# Design review of a minibinder for methylmalonyl-CoA epimerase

Target, methylmalonyl-CoA epimerase: MKINKVDHIGIAVKSIVKALPFYEEVLGLRCIGVETVEEQGVKVAFLAAGETKIELLEPLSEKSPVSMFIKKRGEGIHHLALGVESIEARLAELKEKGIQLIDETPRAGAGGASIAFLHPKSASGVLLELCEKKGGAFHAGN

Starting binder: DDDADARIAYYASRLERRIREIYEEWKANRNMTEADVEEAVYDVYAEVMDRMEEEDDDDDAAYDAYADRYMWMLMRKLLKKLLKLMKKQ

Predicted structure:
């Protein structure tokens, strides 16, 4: 099993409407969709950047995790997602290698993706997500 | 840093207990609606997160992001379970 690509970088923003012009008009990235993920308390704007995506994460309420992140840290990079073909098999491999997992089983992510987070201490202080896409434009996940 | 993981486990356990208390209150209170229960769950979640944040002196943005997400997803899972139990009543 291997990592296929960097699937996306999640960026916490106060407002997609305010942030999006910089990415679209100044950087020339194409917004390929917007999705409200009520389960995660976020609205996500997906920006194509080659094989990778930028995901702008806007909180749906003051109680959502992204709102708390922004309150504590301000806007900025929230997490990095790596694409895999089989998240179940990859998690089993990591467990066998003694890597500390935070999510022992996959969870549903944006765009119908299956996701799991690794503990940041295993990744030099980076919040890493494993993301298995199931096809389609929005299977890049969160 | 091992203390940070224990902190999440501690506050996750407190959240579970507080939500069970809401369910028991609902069973005992004929005037408490599903909307009241949902509001109570979000209020308890906010209280638990405020306490966890007050005791967190770790300047680790990645861990904070994970912890916030973990607690939110746990709260959502418990709320769904609670609402299902209430429908079986």
């Amino acid at each position: 099993m291997k990592i296929n690509k960097v699937d996306h970088i999640g960026i916490a923003v106060k407002s997609i409407v305010k942030a999006l012009p910089f990415y679209e008009e100044v950087l020339g990235l194409r917004c390929i969709g917007v999705e409200t993920v009520e389960e995660q308390g976020v609205k996500v704007a997906f920006l194509a950047a080659g094989e990778t995506k930028i995901e702008l994460l806007e909180p749906l309420s003051e109680k959502s995790p992204v709102s708390m992140f922004i309150k504590k840290r301000g806007e900025g990079i929230h997490h990095l997602a790596l694409g895999v073909e089989s998240i179940e098999a990859r998690l089993a491999e990591l467990k066998e290698k003694g890597i500390q997992l935070i999510d022992e089983t996959p969870r549903a992510g944006a765009g119908g993706a299956s996701i799991a987070f690794l503990h940041p201490k295993s990744a030099s202080g980076v919040l890493l997500e494993l993301c298995e896409k199931k096809g389609g434009a929005f299977h890049a996940g969160n | 840093d091992d203390d940070a993981d224990a902190r999440i486990a501690y506050y996750a356990s407190r959240l579970e207990r507080r939500i069970r208390e809401i369910y028991e209150e609902w069973k005992a209170n004929r005037n408490m609606t599903e909307a009241d229960v949902e509001e109570a769950v979000y209020d308890v979640y906010a209280e638990v997160m405020d306490r966890m944040e007050e005791e967190d002196d770790d300047d680790d943005a990645a861990y904070d992001a994970y912890a916030d997400r973990y607690m939110w997803m746990l709260m959502r899972k418990l709320l769904k379970k609670l609402l299902k139990l209430m429908k079986k009543q």

All structures and outcomes here were predicted rather than measured, and real binding may differ.

## The binder's loop and neighboring helices

Against the starting baseline, the D2I+D59S+A62V variant lost on predicted affinity. Binder D2 had only grazed target K121, loop residue D59 had formed a salt bridge with target R73, and A62, early in helix 3, had rested against target P120, V126 and L127. The variant could not be placed reliably on the target, so its new contacts were unknown and no single swap could be blamed.

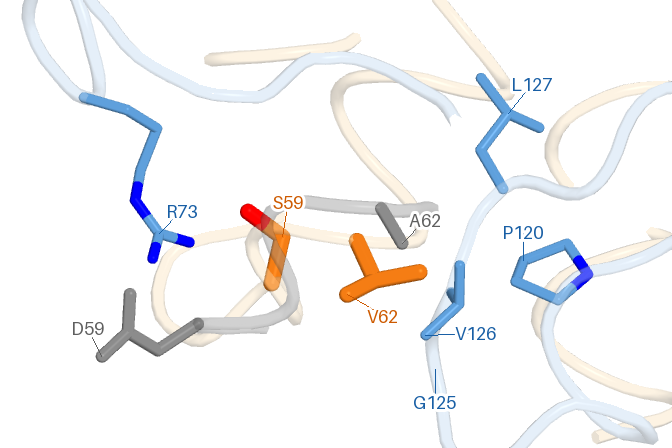
Binder swaps A62V and D59S near target R73, P120, V126 and L127, with old side chains in gray, new ones in orange and target residues in blue. These views use one predicted model apiece and draw its polar contacts as dashes; the description keeps to bonds found in a majority of the models.

When R69I was introduced into the baseline, predicted binding improved. The binder's arginine in helix 3 had touched target F117 but held its positive charge close to target R107. Isoleucine kept the F117 contact and added target H78, so the gain probably came from removing repulsion while offering a nonpolar surface to the aromatic ring. R69I was carried forward.

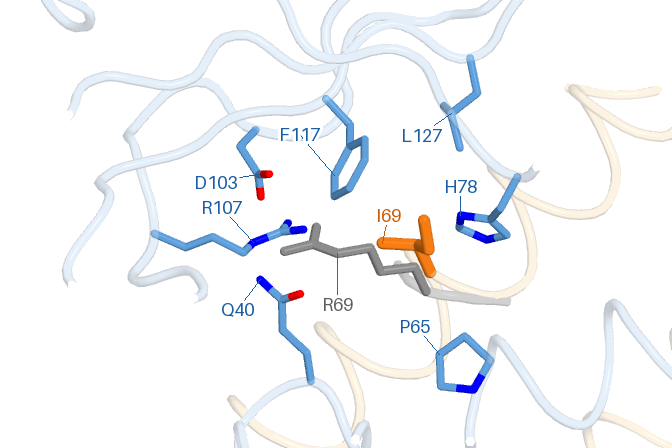
Binder swap R69I with target H78, R107 and F117.

Given E53D+D59W+M73R, the variant was expected to surpass the baseline in binding. In helix 2, the shorter D53 stayed against target K72 and gained a salt bridge to it. Binder position 59 traded its salt bridge with target R73 for a backbone hydrogen bond. In helix 3, binder M73 had touched target E39 and R107; the arginine left E39 and paired with target D103, though it lay near the like charge of R107. The individual contributions could not be separated, and all three swaps entered the baseline.

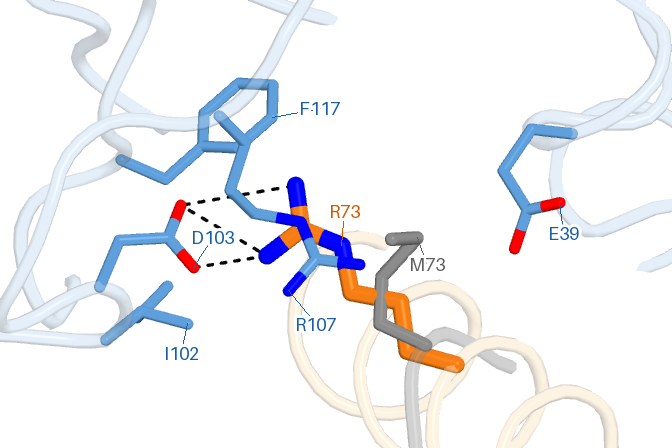
Binder swap M73R with target E39, D103 and R107.

## The alanines and tryptophan of helix 3

Of the baseline and the A62G variant, neither was predicted to be the better binder. Binder A62 had nestled against target G125, V126 and L127. Glycine gave up that packing but made a backbone-to-backbone hydrogen bond with G125, which binder D60 and Y63 now also touched. These changes may have offset each other, and alanine was retained.

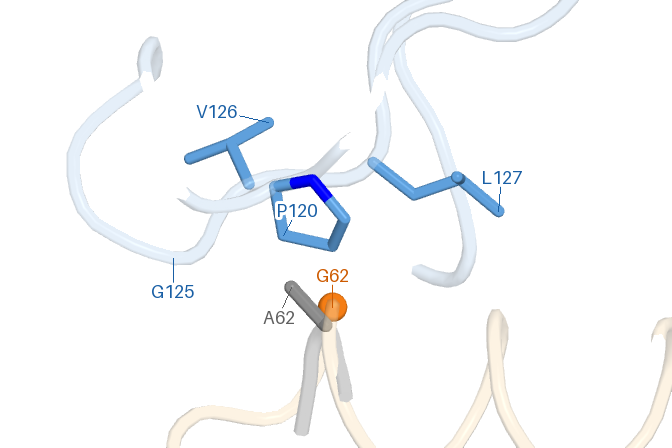
Binder swap A62G with target G125, V126 and L127.

The A62N variant was modelled as engaging the target far less strongly than the baseline did. Asparagine kept contact with target G125 but lost V126 and L127, and the backbone hydrogen bonds from binder W59 and D60 to target R73 disappeared. A larger, polar side chain probably did not fit this tight, largely nonpolar spot and displaced the adjoining loop.

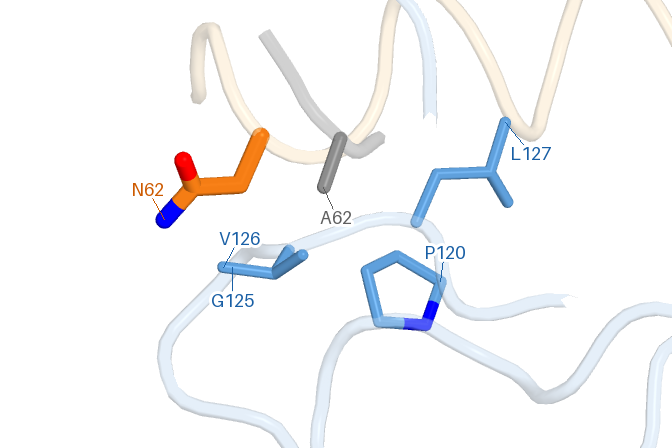
Binder swap A62N beside target P120, G125, V126 and L127.

Following W72F, the complex was predicted to be less stable. Binder W72 had spread across target Q40, K63, S64 and P65 and made a hydrogen bond to the backbone of target E39. Phenylalanine reached only Q40 and P65. Its ring is smaller and has no hydrogen bond donor, and either difference could have contributed.

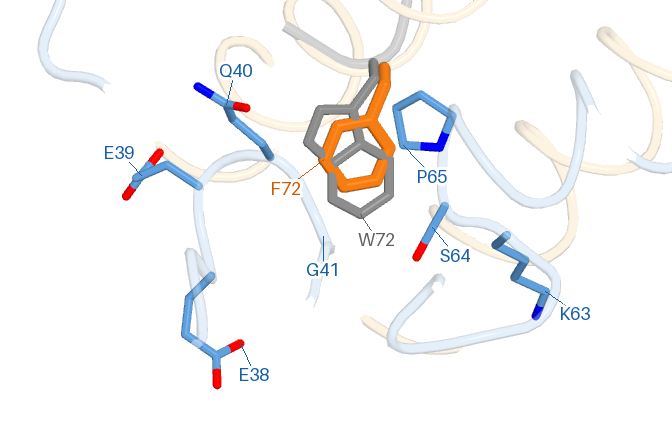
Binder swap W72F with target E39, Q40, K63, S64 and P65.

Against the baseline, the A65I variant lost on computed affinity. Binder A65 had sat against target F69 and H78, whereas isoleucine touched F69, P120 and L127. Nearby, binder A61 lost target F69, A62 lost target L127, and D60 lost its backbone hydrogen bond to target R73. The branched side chain seemed to make room for itself at its neighbors' expense.

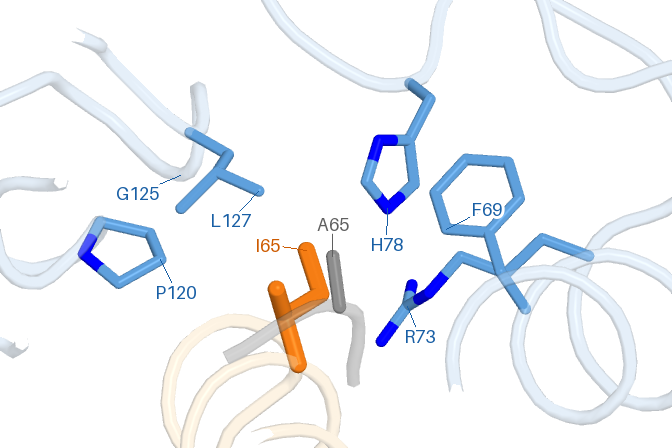
Binder swap A65I with target F69, H78, P120 and L127.

When A62V alone was introduced into the baseline, predicted binding declined sharply. Valine touched target P120 and G125 but not V126 or L127, and binder W59 and D60 again lost their hydrogen bonds to target R73. Since nonpolar valine and polar asparagine both fared badly while glycine was tolerated, size was the likeliest constraint at position 62.

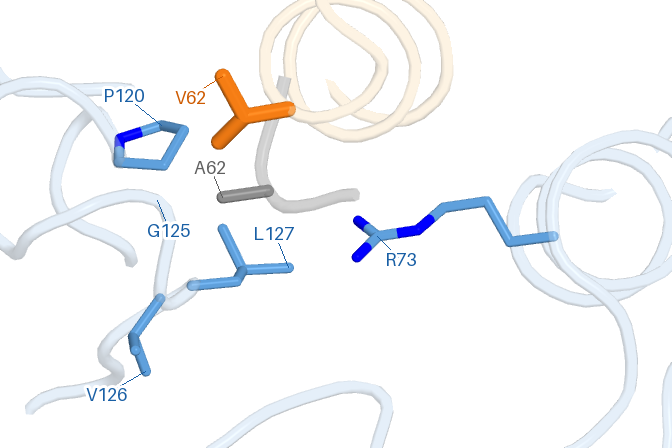
Binder swap A62V with target R73, P120, G125, V126 and L127.

Given W72Y, the variant was expected to fall short of the baseline in binding. Tyrosine covered target Q40, G41, S64 and P65, but lost K63, and its hydroxyl did not reproduce the hydrogen bond to the target E39 backbone. Together with W72F, this suggested that the site favored the particular shape and ring NH of tryptophan.

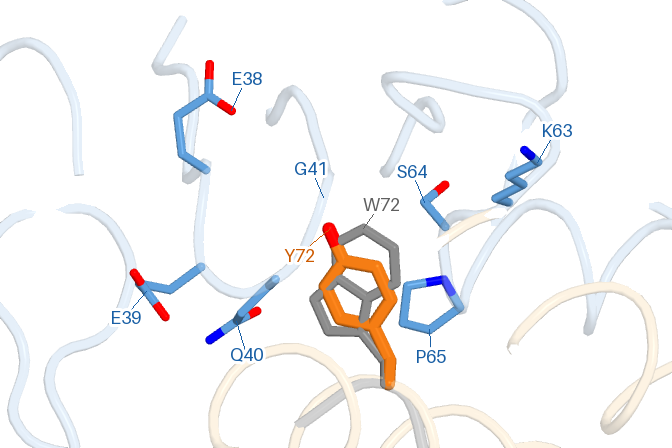
Binder swap W72Y with target E39, Q40, G41, S64 and P65.

## The charged flanks and middle of helix 3

Between the baseline and the D64E variant, neither emerged as the better binder in the predictions. Binder D64 had formed salt bridges with target K72 and R73. The longer glutamate kept the K72 bridge and lay against target F69, K72 and R73, while binder D68 lost its own bridge to K72. Added packing may have balanced the lost charge pairing, and D64 stayed.

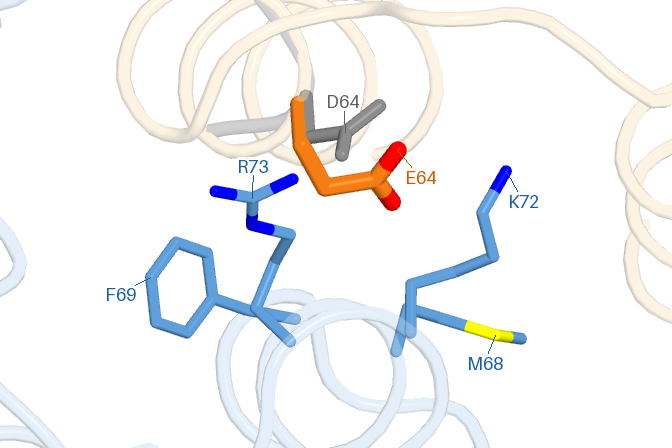
Binder swap D64E with target F69, K72 and R73.

The R76H variant was predicted to engage the target less strongly than the baseline did. Binder R76 had formed a salt bridge with target E39. Histidine, shorter and mostly uncharged at neutral pH, found no lasting contact, and the bridge from binder K80 to E39 also vanished. This acidic edge of the target appeared to call for a long, positive partner.

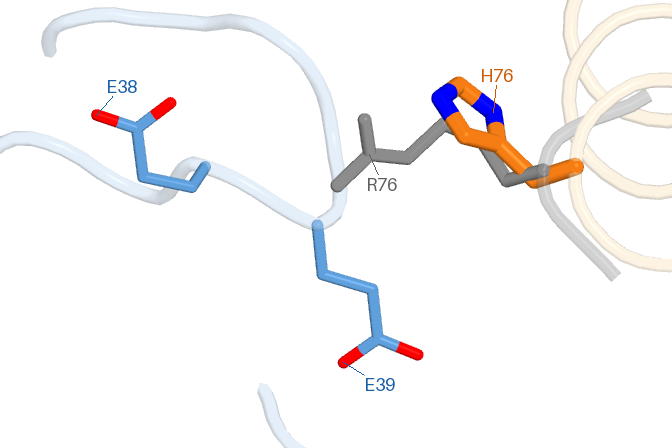
Binder swap R76H with target E38 and E39.

Following D64E+D68F+W72F, the modelled complex was less stable than the baseline's. Binder E64 this time kept the salt bridges to target K72 and R73. F68 replaced the aspartate's polar bonds with packing across target P65, M68, F69 and K72, while binder F72 lacked the hydrogen bond to target E39. W72F was a plausible cause because it had been unfavorable alone, but the combination did not reveal what D68F contributed.

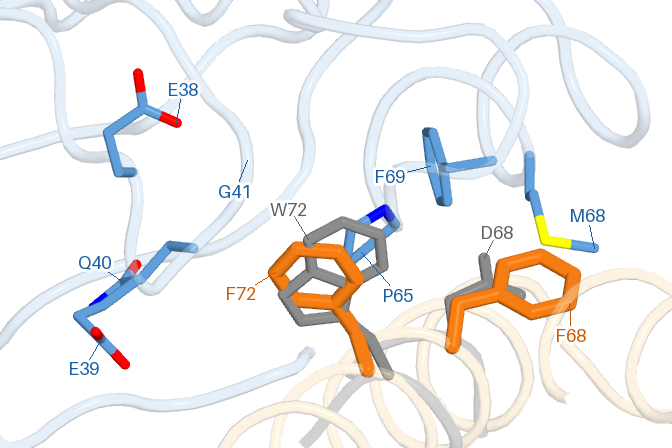
Binder swaps W72F and D68F with target E39, Q40, P65, M68 and F69.

Against the baseline, the D60S+I69Y+W72E variant lost heavily on predicted affinity. In the binder's loop, S60 dropped the backbone hydrogen bond to target R73 and only skimmed the surface. Binder Y69 kept target F117, added packing with I102 and R107, and hydrogen-bonded to D103 and R107. Binder E72, however, retained only target P65 from the tryptophan's broad footprint. Losing that ring and putting an acid near target E39 probably hurt, though no swap was isolated.

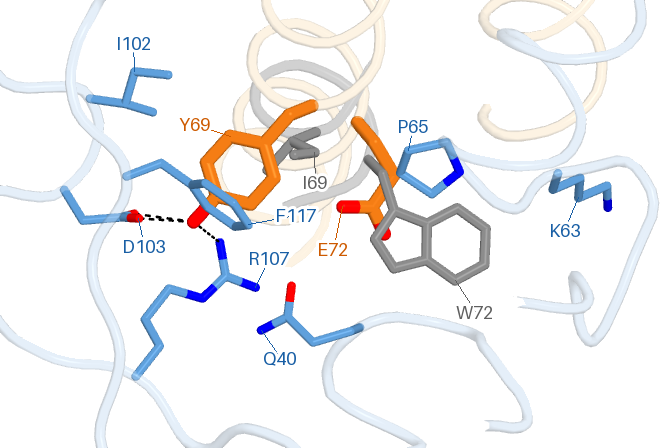
Binder swaps I69Y and W72E with target Q40, P65, D103, R107 and F117.

When R73K was introduced into the baseline, computed binding held steady. Like the binder's arginine, lysine formed a salt bridge with target D103. It shed both the packing and the like-charge encounter with target R107, and gained a hydrogen bond to the backbone of target I102. Either positive side chain seemed adequate for pairing with D103, and the baseline kept arginine.

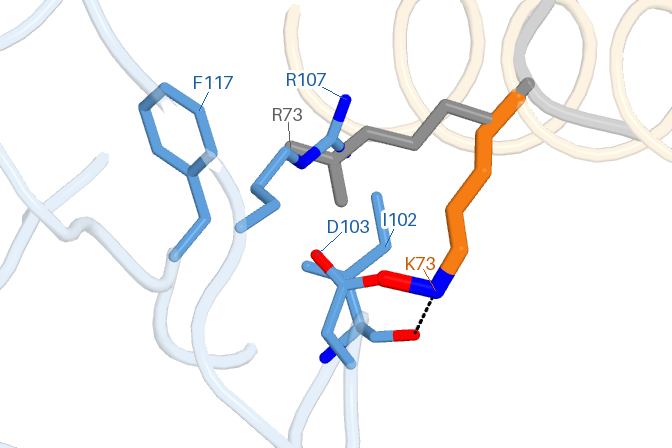
Binder swap R73K with target I102, D103 and R107.

## The face toward the target helix from P65 to R73

Given A61G, the variant was expected to bind less well than the baseline. Binder A61, at the start of helix 3, had fitted against target F69 and R73, which glycine scarcely reached. The missing methyl group probably cost useful packing, and glycine's flexibility may also have loosened the helix.

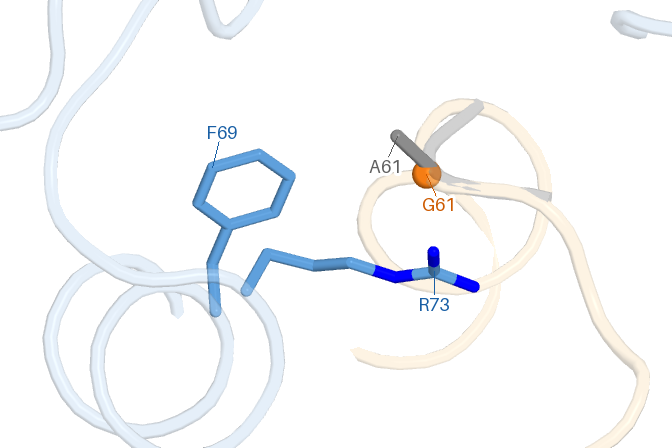
Binder swap A61G with target F69 and R73.

Of the baseline and the D64W variant, the better predicted binder was the baseline. Tryptophan lay against target M68, K72 and R73 but could not replace the aspartate's salt bridges to K72 and R73. New bridges from binder D50 to target K63 and from binder D53 to target K71 apparently did not compensate. As glutamate had been tolerated, negative charge seemed to matter more at position 64 than added surface.

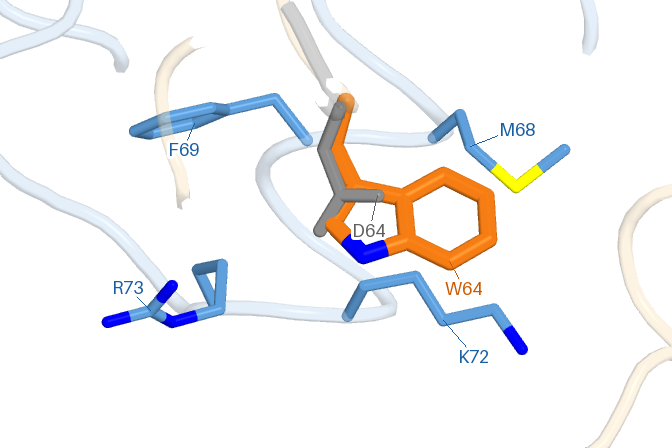
Binder swap D64W with target M68, F69, K72 and R73.

The D68F variant was modelled as engaging the target more strongly than the baseline did. Binder D68 had touched target P65 and M68, hydrogen-bonded to the F69 backbone and formed a salt bridge with K72. Phenylalanine gave up the polar bonds and packed against all of these residues. In helix 2, binder Y45 and D50 gained polar bonds to target K63, and binder D53 shifted from target K72 to M68. Covering this largely nonpolar patch with a ring was probably worth more than the aspartate's bonds, which also suggested that D68F had not caused the loss in D64E+D68F+W72F. The swap was carried forward.

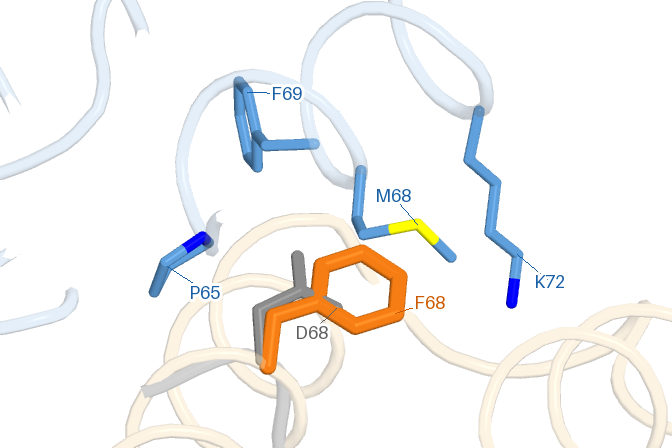
Binder swap D68F with target P65, M68, F69 and K72.

## The whole interface

The best design combined E53D+D59W+D68F+R69I+M73R. It was predicted to bind far better than the starting binder, and its interface was modelled with confidence.

Final binder: DDDADARIAYYASRLERRIREIYEEWKANRNMTEADVEEAVYDVYAEVMDRMDEEDDDWDAAYDAYAFIYMWRLMRKLLKKLLKLMKKQ

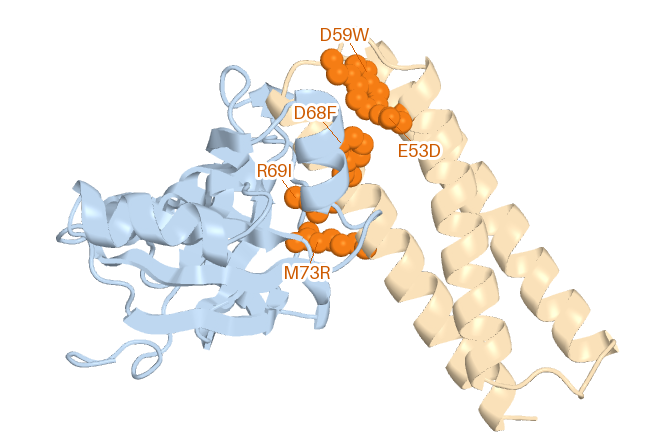
The final complex, with the target in pale blue, the binder in pale orange and side chains that differ from the start as orange spheres.

The predictions favored an interface carried mainly by binder helix 3, with small residues at its start. Alanine suited position 61 against target F69 and R73, position 62 against target G125, V126 and L127, and position 65 against target F69 and H78. Farther along, they favored larger hydrophobic side chains: phenylalanine at 68 over target P65, M68 and F69, isoleucine at 69 on target F117, and tryptophan at 72, spanning target Q40 and P65 while bonding to the E39 backbone.

Around that core, the predictions favored complementary charges, with an acid at binder position 64 for target K72 and R73, and arginine at 76 for target E39. Arginine and lysine served about equally at binder position 73 opposite target D103, although M73R, E53D and D59W showed a benefit only as a group. The binder choices to avoid, by these predictions, were anything larger than alanine at 62, glycine at 61, bulk at 65, loss of the charge at 64 or 76, arginine at 69 beside target R107, and smaller substitutes for W72.